The starting design is a 124-residue nanobody that sits with all three CDR loops against a largely helical surface of its target, a DUF721 domain-containing protein from an unclassified Prevotella.

Target: MKRSEAKSLGQIIDEAINMTGQADDFNAYRLSSLWPDVVGQAINRMTTRRYVDSNHIFHVYLTSAVVKNELSFNRTALVEALNKAVGSTVITDIKFH

Starting nanobody: QVQLQESGGGLEQAGDSLRLSCAASGLSSSYLAAGWFRQAPGKEREFVAYIQAIFGGTYYTNSVKGRFTISRDNAKNTVYLQMNSLKPEDTAVYYCARSLTLRDLPPEETYDYWGQGTQVTVSS

Predicted complex (target, then binder):
Amino acid sequence: MKRSEAKSLGQIIDEAINMTGQADDFNAYRLSSLWPDVVGQAINRMTTRRYVDSNHIFHVYLTSAVVKNELSFNRTALVEALNKAVGSTVITDIKFH
Amino acid sequence: QVQLQESGGGLEQAGDSLRLSCAASGLSSSYLAAGWFRQAPGKEREFVAYIQAIFGGTYYTNSVKGRFTISRDNAKNTVYLQMNSLKPEDTAVYYCARSLTLRDLPPEETYDYWGQGTQVTVSS
Repeated sequence: MKRSEAKSLGQIIDEAINMTGQADDFNAYRLSSLWPDVVGQAINRMTTRRYVDSNHIFHVYLTSAVVKNELSFNRTALVEALNKAVGSTVITDIKFH
Repeated sequence: QVQLQESGGGLEQAGDSLRLSCAASGLSSSYLAAGWFRQAPGKEREFVAYIQAIFGGTYYTNSVKGRFTISRDNAKNTVYLQMNSLKPEDTAVYYCARSLTLRDLPPEETYDYWGQGTQVTVSS
């Protein structure tokens, strides 16, 4: 990505407002960014990639099969926690890779 | 509409054991951590123990280590507090709570859902 991090909060908000599905894009970005706040630093360090797709599925890539399996047993709680952290229903499911 | 209900409180003698239960109703699974807190008369509510849903990690306040054990039964959506070697200072209303985060779990403000409390009284 070549875009500078100098993009202001106002510019980010305006971009979200200008596309009604982009309110969804803004919330998807926020949900992804809140992953460490929900799962803590240890699990976040094992996370190599994460994103919300256009079908409202949160994709999480992990370096540990043991952690992936353990998180899968807690999928419903994680969906609820992440949506609550954002303040809206952004995702319906999580896929662990 | 998460409803948590504590049970198992009562009057015990010092040195006895008691097991508290915290059952959830109206939900299927809604926590990343579960905790127990207690409030003695005239005191602020204090942290007792938590258990994390991921890997089952536990943590205890110093005054209960070695005497109290937090555990869970996921099939029953129930969290327990086994209280052994009870002391008069354990007398309090005990509250269960659930959190939707795995971080910073001793502070009570981290917990999203609370039960109504059950009285435990330990006579000397």

All structures and binding outcomes here are computational estimates, and none has been measured. Numbering runs sequentially along each chain and follows no antibody scheme.

In CDR1, Ser30 hydrogen-bonds to target Glu80, and Leu32 rests on target Ala77 and Leu78. In CDR2, Ile54 lies against target Ile43, Glu70, Leu71 and Asn74, while Phe55 covers target Val66, Val67 and Glu70. CDR3 reaches two patches: Thr101, Leu102 and Arg103 meet target residues 37 to 39, while Leu100, Asp112 and Tyr113 meet the helix carrying target Glu80 and Lys84.

Each candidate makes substitutions in the running best, which at first is this starting nanobody.

## Candidate 1: Leu102Phe/Asp112Met

The Leu102Phe/Asp112Met variant's predicted affinity sinks far below the running best. Binder Leu102 touches target Val39 and shares a backbone hydrogen bond with target Val38, while binder Asp112 forms a salt bridge with target Lys84. The variant cannot be placed reliably, so its contacts are unknown. Methionine removes the charge, and phenylalanine may crowd the backbone pairing.

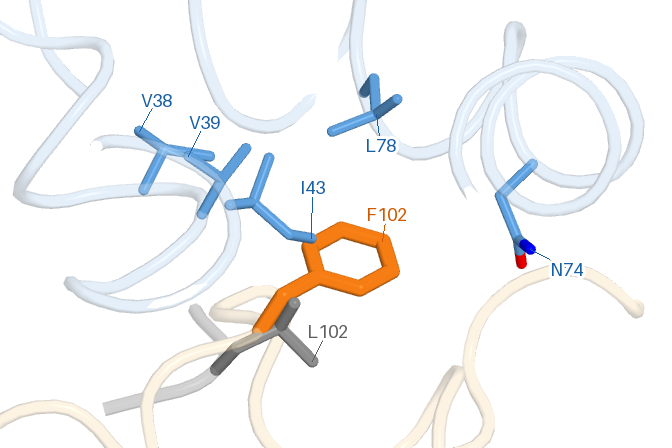
Leu102Phe is shown with the old side chain gray, the new one orange, and target Val38, Val39, Ile43, Asn74 and Leu78 blue. These views use one predicted model apiece and draw its polar contacts as dashes; the text follows the consensus of the predictions, so the two can differ.

## Candidate 2: Ala53Gly/Arg103Lys

If Ala53Gly/Arg103Lys is introduced, binding is predicted to be severely impaired. Binder Ala53 only grazes target Glu70 and Asn74, and binder Arg103 forms a salt bridge with target Asp37. Lysine keeps the positive charge, while glycine might loosen CDR2, but no dependable pose emerges to support an explanation.

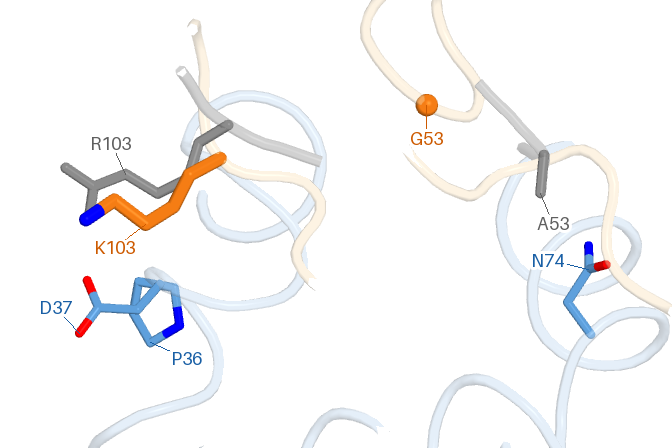
Arg103Lys and Ala53Gly appear with target Pro36, Asp37 and Asn74.

## Candidate 3: Leu100Arg/Thr101Ile

With Leu100Arg/Thr101Ile, the complex is expected to be much less stable. Binder Leu100 lies against target Glu80, Ala81 and Lys84, and binder Thr101 hydrogen-bonds to the target backbone at Asp37 and Val38. The new arrangement is uncertain, but isoleucine has no hydroxyl to offer, and arginine may bring its charge too near target Lys84.

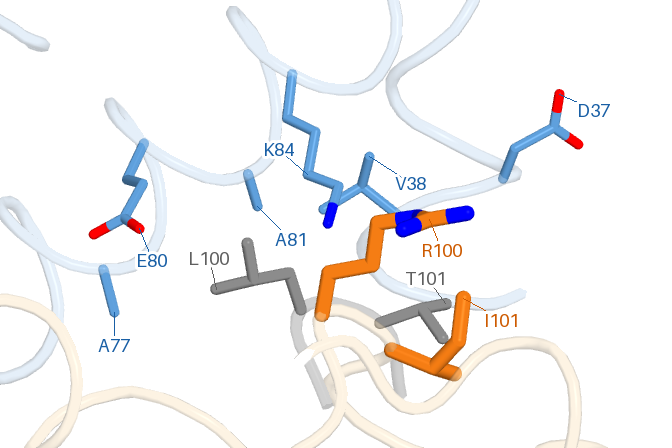
Leu100Arg/Thr101Ile is overlaid on the earlier pose, with target Asp37, Val38, Glu80, Ala81 and Lys84.

## Candidate 4: Ser28Thr/Leu32Met

The Ser28Thr/Leu32Met variant loses much of its predicted affinity. Binder Ser28 has no lasting contact, whereas binder Leu32 sits on target Ala77 and Leu78. Flexible methionine may fit that nonpolar patch less well than branched leucine, though the variant has no trustworthy pose and either substitution could contribute.

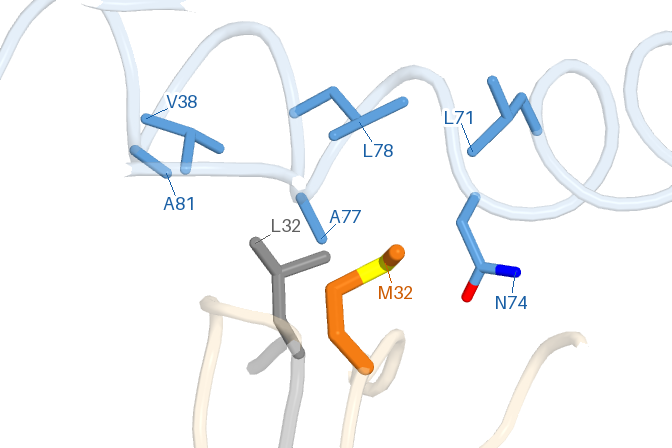
Leu32Met is drawn among target Val38, Leu71, Asn74, Ala77, Leu78 and Ala81.

## Candidate 5: Phe55Asn/Thr101His

The computed affinity of Phe55Asn/Thr101His falls far below the running best. Small, polar asparagine seems a poor replacement for a ring covering target Val66 and Val67. Histidine can form hydrogen bonds, but perhaps not with threonine's geometry against the target backbone. Neither new side chain can be located with confidence.

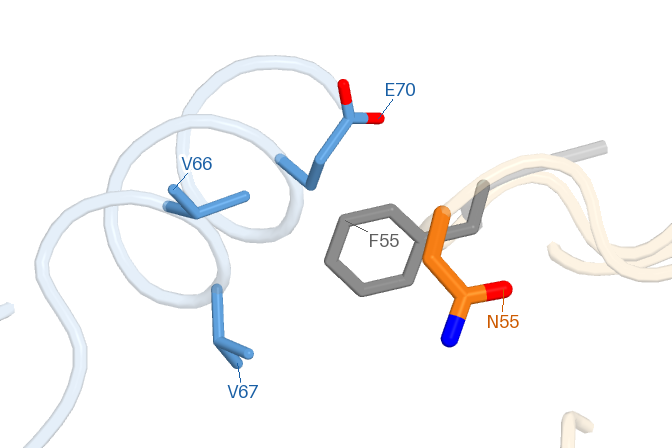
Phe55Asn appears beside target Val66, Val67 and Glu70.

## Candidate 6: Leu32Val/Phe55Val

Introducing Leu32Val/Phe55Val greatly impairs modelled binding. Both positions stay hydrophobic but shrink, and the binder finds no clear placement. Valine may be too short to reach target Leu78 from CDR1, or to cover target Val66 and Val67 from CDR2.

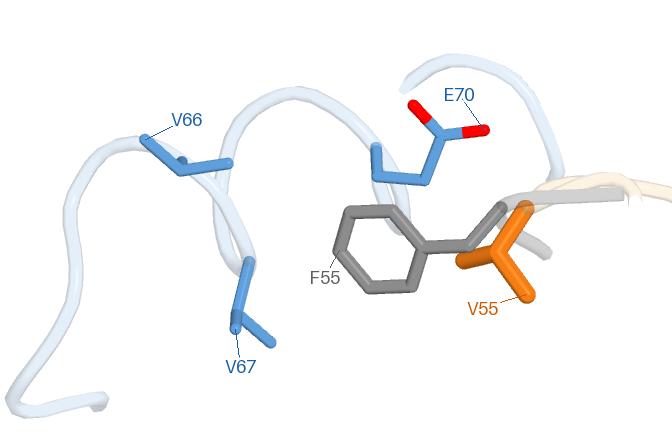
Phe55Val is superimposed on the earlier pose beside target Val66, Val67 and Glu70.

## Candidate 7: Ser29Asp/Ala53Thr

Once the binder acquires Ser29Asp/Ala53Thr, the predicted complex is far less stable. Binder Ser29 has no regular partner, and binder Ala53 only brushes target Glu70 and Asn74. With no reliable pose for the variant, these sparse contacts do not explain the loss.

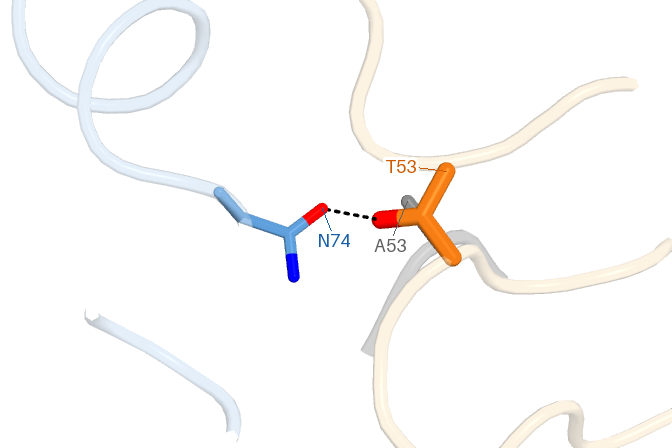
Ala53Thr is shown with target Asn74.

## Candidate 8: Ala53Val/Leu100Phe

The Ala53Val/Leu100Phe variant is predicted to lose a great deal of affinity. Both side chains grow, one beside target Asn74 and the other against target Glu80, Ala81 and Lys84. Valine may add bulk near the target's amide without offering a hydrogen bond, but the pose is unresolved and the two effects cannot be separated.

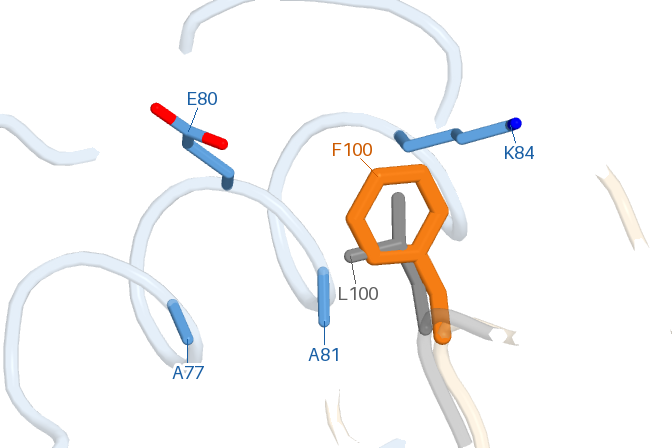
Leu100Phe appears with target Ala77, Glu80, Ala81 and Lys84.

## Candidate 9: Leu32Ala/Arg103Tyr

Expected affinity for Leu32Ala/Arg103Tyr drops far beneath the running best. Alanine removes most of the side chain that meets target Ala77 and Leu78, and neutral tyrosine cannot form a salt bridge with target Asp37. Either loss could explain why no convincing complex emerges.

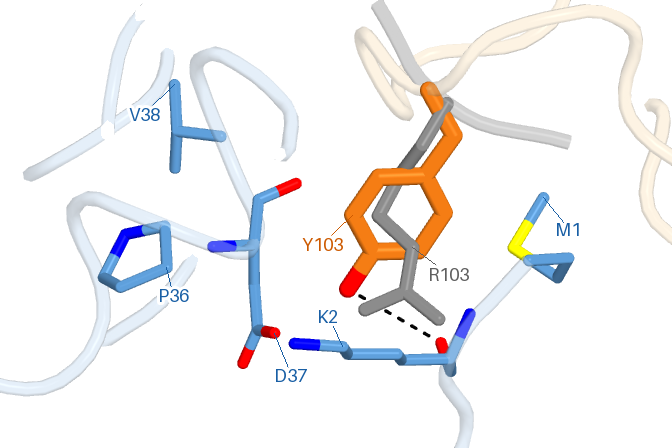
Arg103Tyr is drawn with target Met1, Lys2, Pro36, Asp37 and Val38.

## Candidate 10: Ala53Ser/Leu102Trp

If Ala53Ser/Leu102Trp is introduced, the computed verdict is much weaker binding. Serine adds a small hydroxyl near target Asn74, while tryptophan puts a double ring where leucine meets target Val39. The new contacts are uncertain, but as with phenylalanine at this position, bulk might disturb the backbone bond to target Val38.

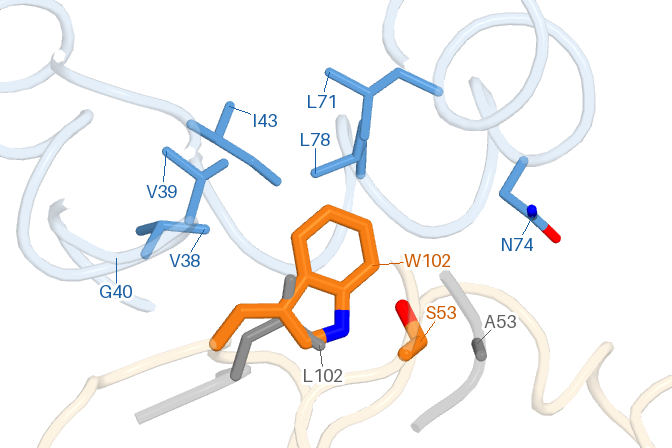
Leu102Trp and Ala53Ser appear with target residues including Val38, Val39, Ile43 and Asn74.

## Candidate 11: Ala53Thr/Phe55Ile

With Ala53Thr/Phe55Ile, the modelled complex becomes much less stable. Threonine replaces an alanine that hardly reaches the target, and isoleucine replaces the ring lying across target Val66, Val67 and Glu70. A branched chain may not reproduce that broad, flat contact, although no firm pose confirms this.

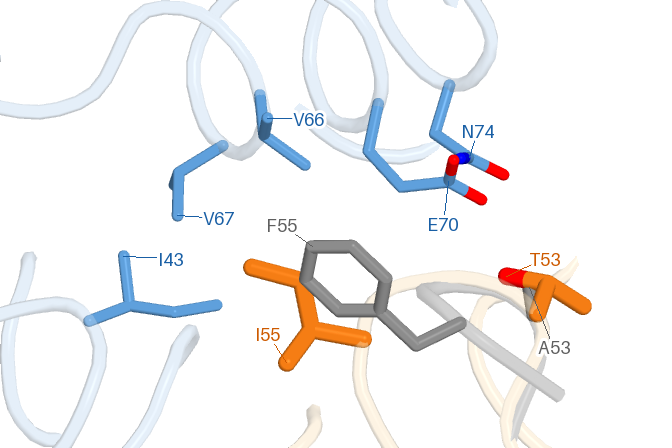
Phe55Ile and Ala53Thr are overlaid on the earlier pose, with target Ile43, Val66, Val67, Glu70 and Asn74.

## Candidate 12: Ser28Tyr/Thr101Ile

The Ser28Tyr/Thr101Ile variant suffers a large loss of predicted affinity. Tyrosine enlarges a position with no steady partner, and isoleucine again removes the hydroxyl beside target Asp37 and Val38. The binder's placement is unclear, but a second loss involving Thr101Ile suggests that hydrogen bonding to this backbone matters.

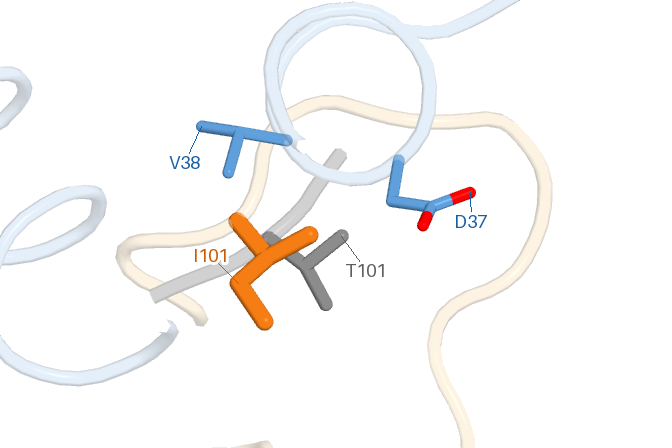
Thr101Ile is shown beside target Asp37 and Val38.

## Candidate 13: Phe55Arg/Arg103His

The Phe55Arg/Arg103His variant's computed affinity lies far below the running best. Arginine would bring a charge to nonpolar target Val66 and Val67. Histidine, shorter and mostly neutral, is an unlikely salt-bridge partner for target Asp37. Both readings are inferences, since the variant has no credible pose.

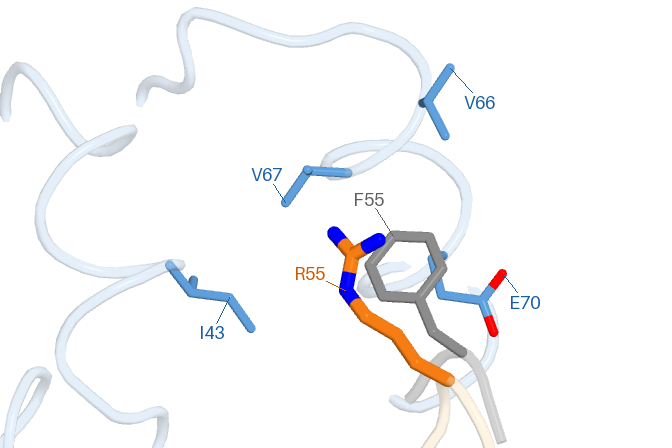
Phe55Arg is laid over the earlier pose, with target Ile43, Val66, Val67 and Glu70.

## Candidate 14: Thr101Asn/Leu102Ile

Introducing Thr101Asn/Leu102Ile is expected to impair binding severely. Both original residues hydrogen-bond to the target backbone around Val38, and the variant cannot be positioned confidently. Asparagine stays polar but changes the reach, while isoleucine branches closer to the main chain, so this stretch may depend on exact shape.

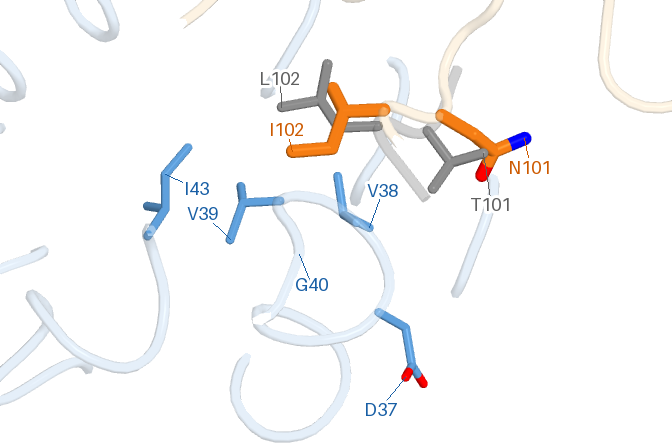
Leu102Ile and Thr101Asn appear with target Asp37, Val38, Val39, Gly40 and Ile43.

## Candidate 15: Ala53Thr/Arg103Lys

Once the binder acquires Ala53Thr/Arg103Lys, the complex is predicted to be more stable. Where alanine only grazes the surface, binder Thr53 hydrogen-bonds to target Asn74. Binder Lys103 preserves arginine's packing and salt bridge with target Asp37. Both substitutions are carried forward into the new running best.

The added hydrogen bond is a plausible source of the gain, since a hydroxyl pairs well with an amide. Yet Ala53Thr also occurs in candidates 7 and 11, and Arg103Lys in candidate 2, all of which fare badly. The credit therefore belongs to the pair.

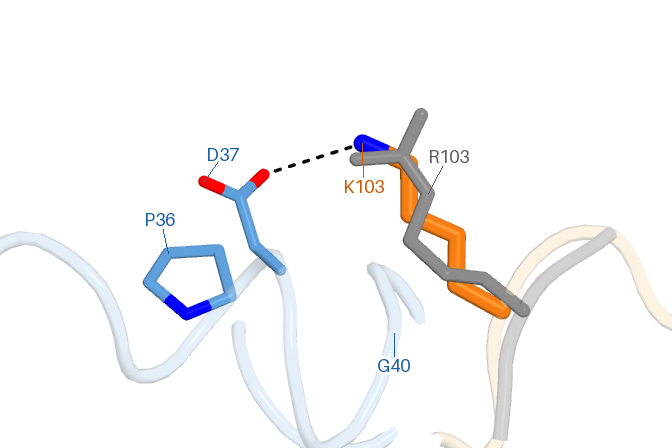
Arg103Lys is drawn with target Pro36, Asp37 and Gly40.

## Candidate 16: Ser29Asp/Leu100Phe

The Ser29Asp/Leu100Phe variant keeps about the same predicted affinity as the running best. Binder Asp29, like serine, has no lasting contact, and binder Phe100 rests on target Glu80, Ala81 and Lys84 as leucine does. Neither is adopted here. Both appear in earlier heavy losses, which suggests that their tolerance depends on the surrounding sequence.

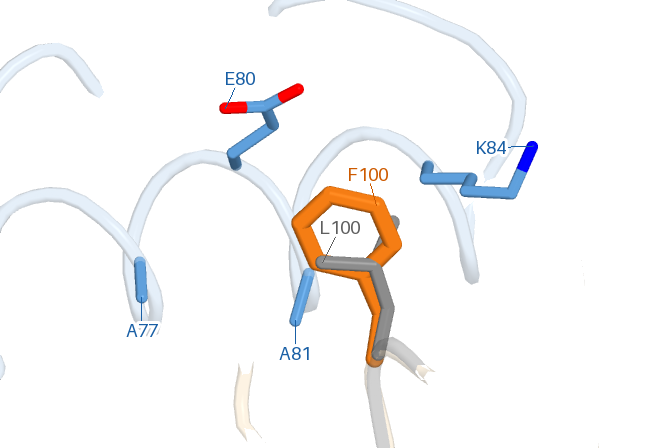
Leu100Phe is shown against target Ala77, Glu80, Ala81 and Lys84.

## Candidate 17: Phe55Pro/Leu100Tyr

Modelled affinity for Phe55Pro/Leu100Tyr sinks far below the running best. Proline removes the ring covering target Val66 and Val67, and constrains a backbone that hydrogen-bonds to target Glu70. Tyrosine adds only a hydroxyl to the ring just tolerated near target Ala81. Proline is thus the likelier cause, though it is not tested alone and the pose is undetermined.

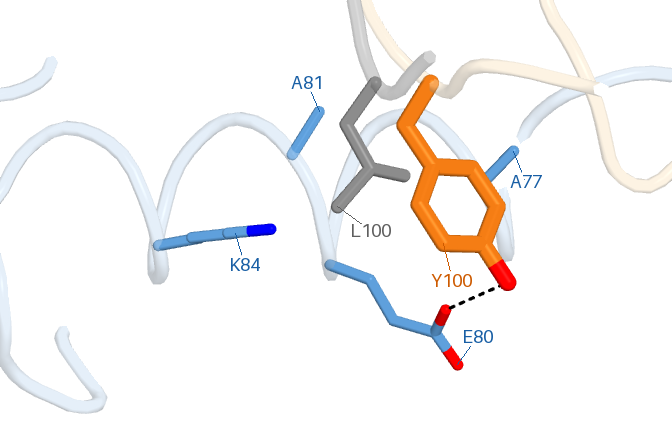
Leu100Tyr appears with target Ala77, Glu80, Ala81 and Lys84.

## Candidate 18: Gly57Ser/Leu100Phe

If Gly57Ser/Leu100Phe is introduced, predicted binding improves. Binder Phe100 again takes over leucine's contacts with target Glu80, Ala81 and Lys84, and binder position 57 has no steady partner before or after. The contacts alone therefore do not explain the gain. Serine might stiffen CDR2, and the ring might cover the helix more fully, but neither effect is isolated. Both substitutions join the running best.

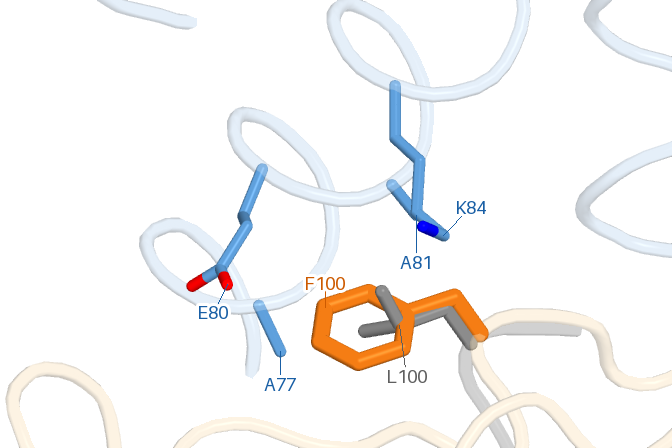
Leu100Phe is drawn beside target Ala77, Glu80, Ala81 and Lys84.

## Candidate 19: Ser29Asp/Gln52Lys

With Ser29Asp/Gln52Lys, the complex is expected to be about as stable as before. Neither position consistently touches the target in either form, which may be why the new charges matter little. The running best stays unchanged.

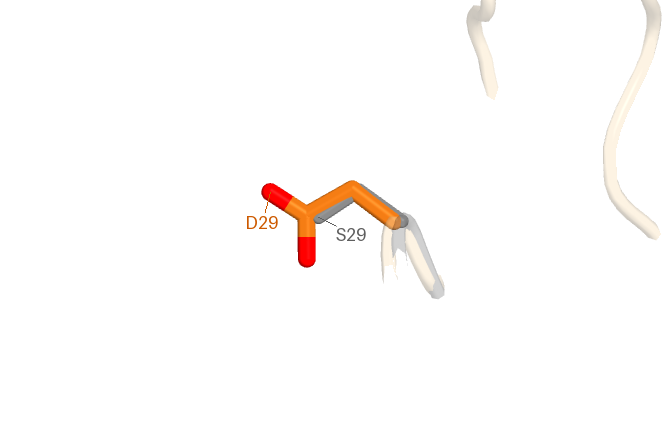
Ser29Asp is shown with no target residue near enough to be drawn.

## The final design

The best design overall is candidate 18, which carries Ala53Thr/Gly57Ser/Leu100Phe/Arg103Lys relative to the start.

Final nanobody: QVQLQESGGGLEQAGDSLRLSCAASGLSSSYLAAGWFRQAPGKEREFVAYIQTIFGSTYYTNSVKGRFTISRDNAKNTVYLQMNSLKPEDTAVYYCARSFTLKDLPPEETYDYWGQGTQVTVSS

Its predicted binding is far better than the starting design's, and its interface is modelled with moderate confidence. Some unchanged binder residues also shift roles: Ser28 now hydrogen-bonds to target Glu80, Ser30 rests on target Ala77, and Asp112 touches target Lys84 without the earlier salt bridge.

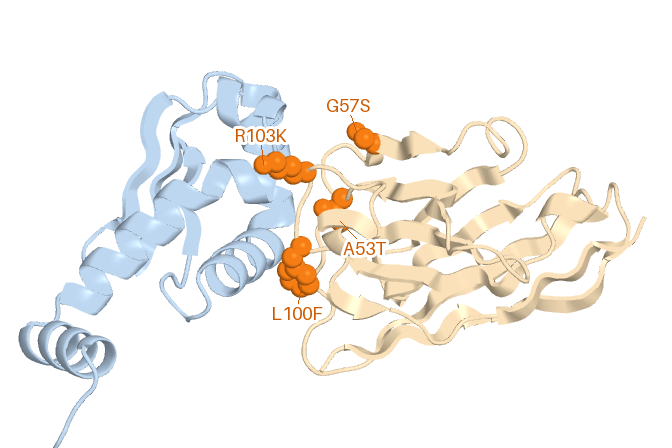
The whole final complex shows the target in pale blue, the binder in pale orange, and the side chains that differ from the start as orange spheres.

## What this target wants

The predictions favor nonpolar cover on the target's helices. Binder Leu32 lies on target Ala77 and Leu78, binder Ile54 (never varied) on target Ile43 and Leu71, and binder Phe55 on target Val66 and Val67. Binder position 100 accepts leucine or phenylalanine against target Glu80, Ala81 and Lys84, with the best result pairing phenylalanine with binder Ser57.

They also favor well-placed polar contacts. Binder Thr101 and the main chain of Leu102 hold the target backbone at Asp37 and Val38. Threonine at binder position 53 offers a hydrogen bond to target Asn74, and is favored together with lysine at 103, which keeps a positive charge beside target Asp37.

The predictions argue against replacing binder Leu32, Phe55, Thr101 or Leu102, even with similar residues, and against removing the charge at binder position 103 or 112. Every candidate that does so fares far worse, although substitutions always come in pairs, so each individual cost remains an inference.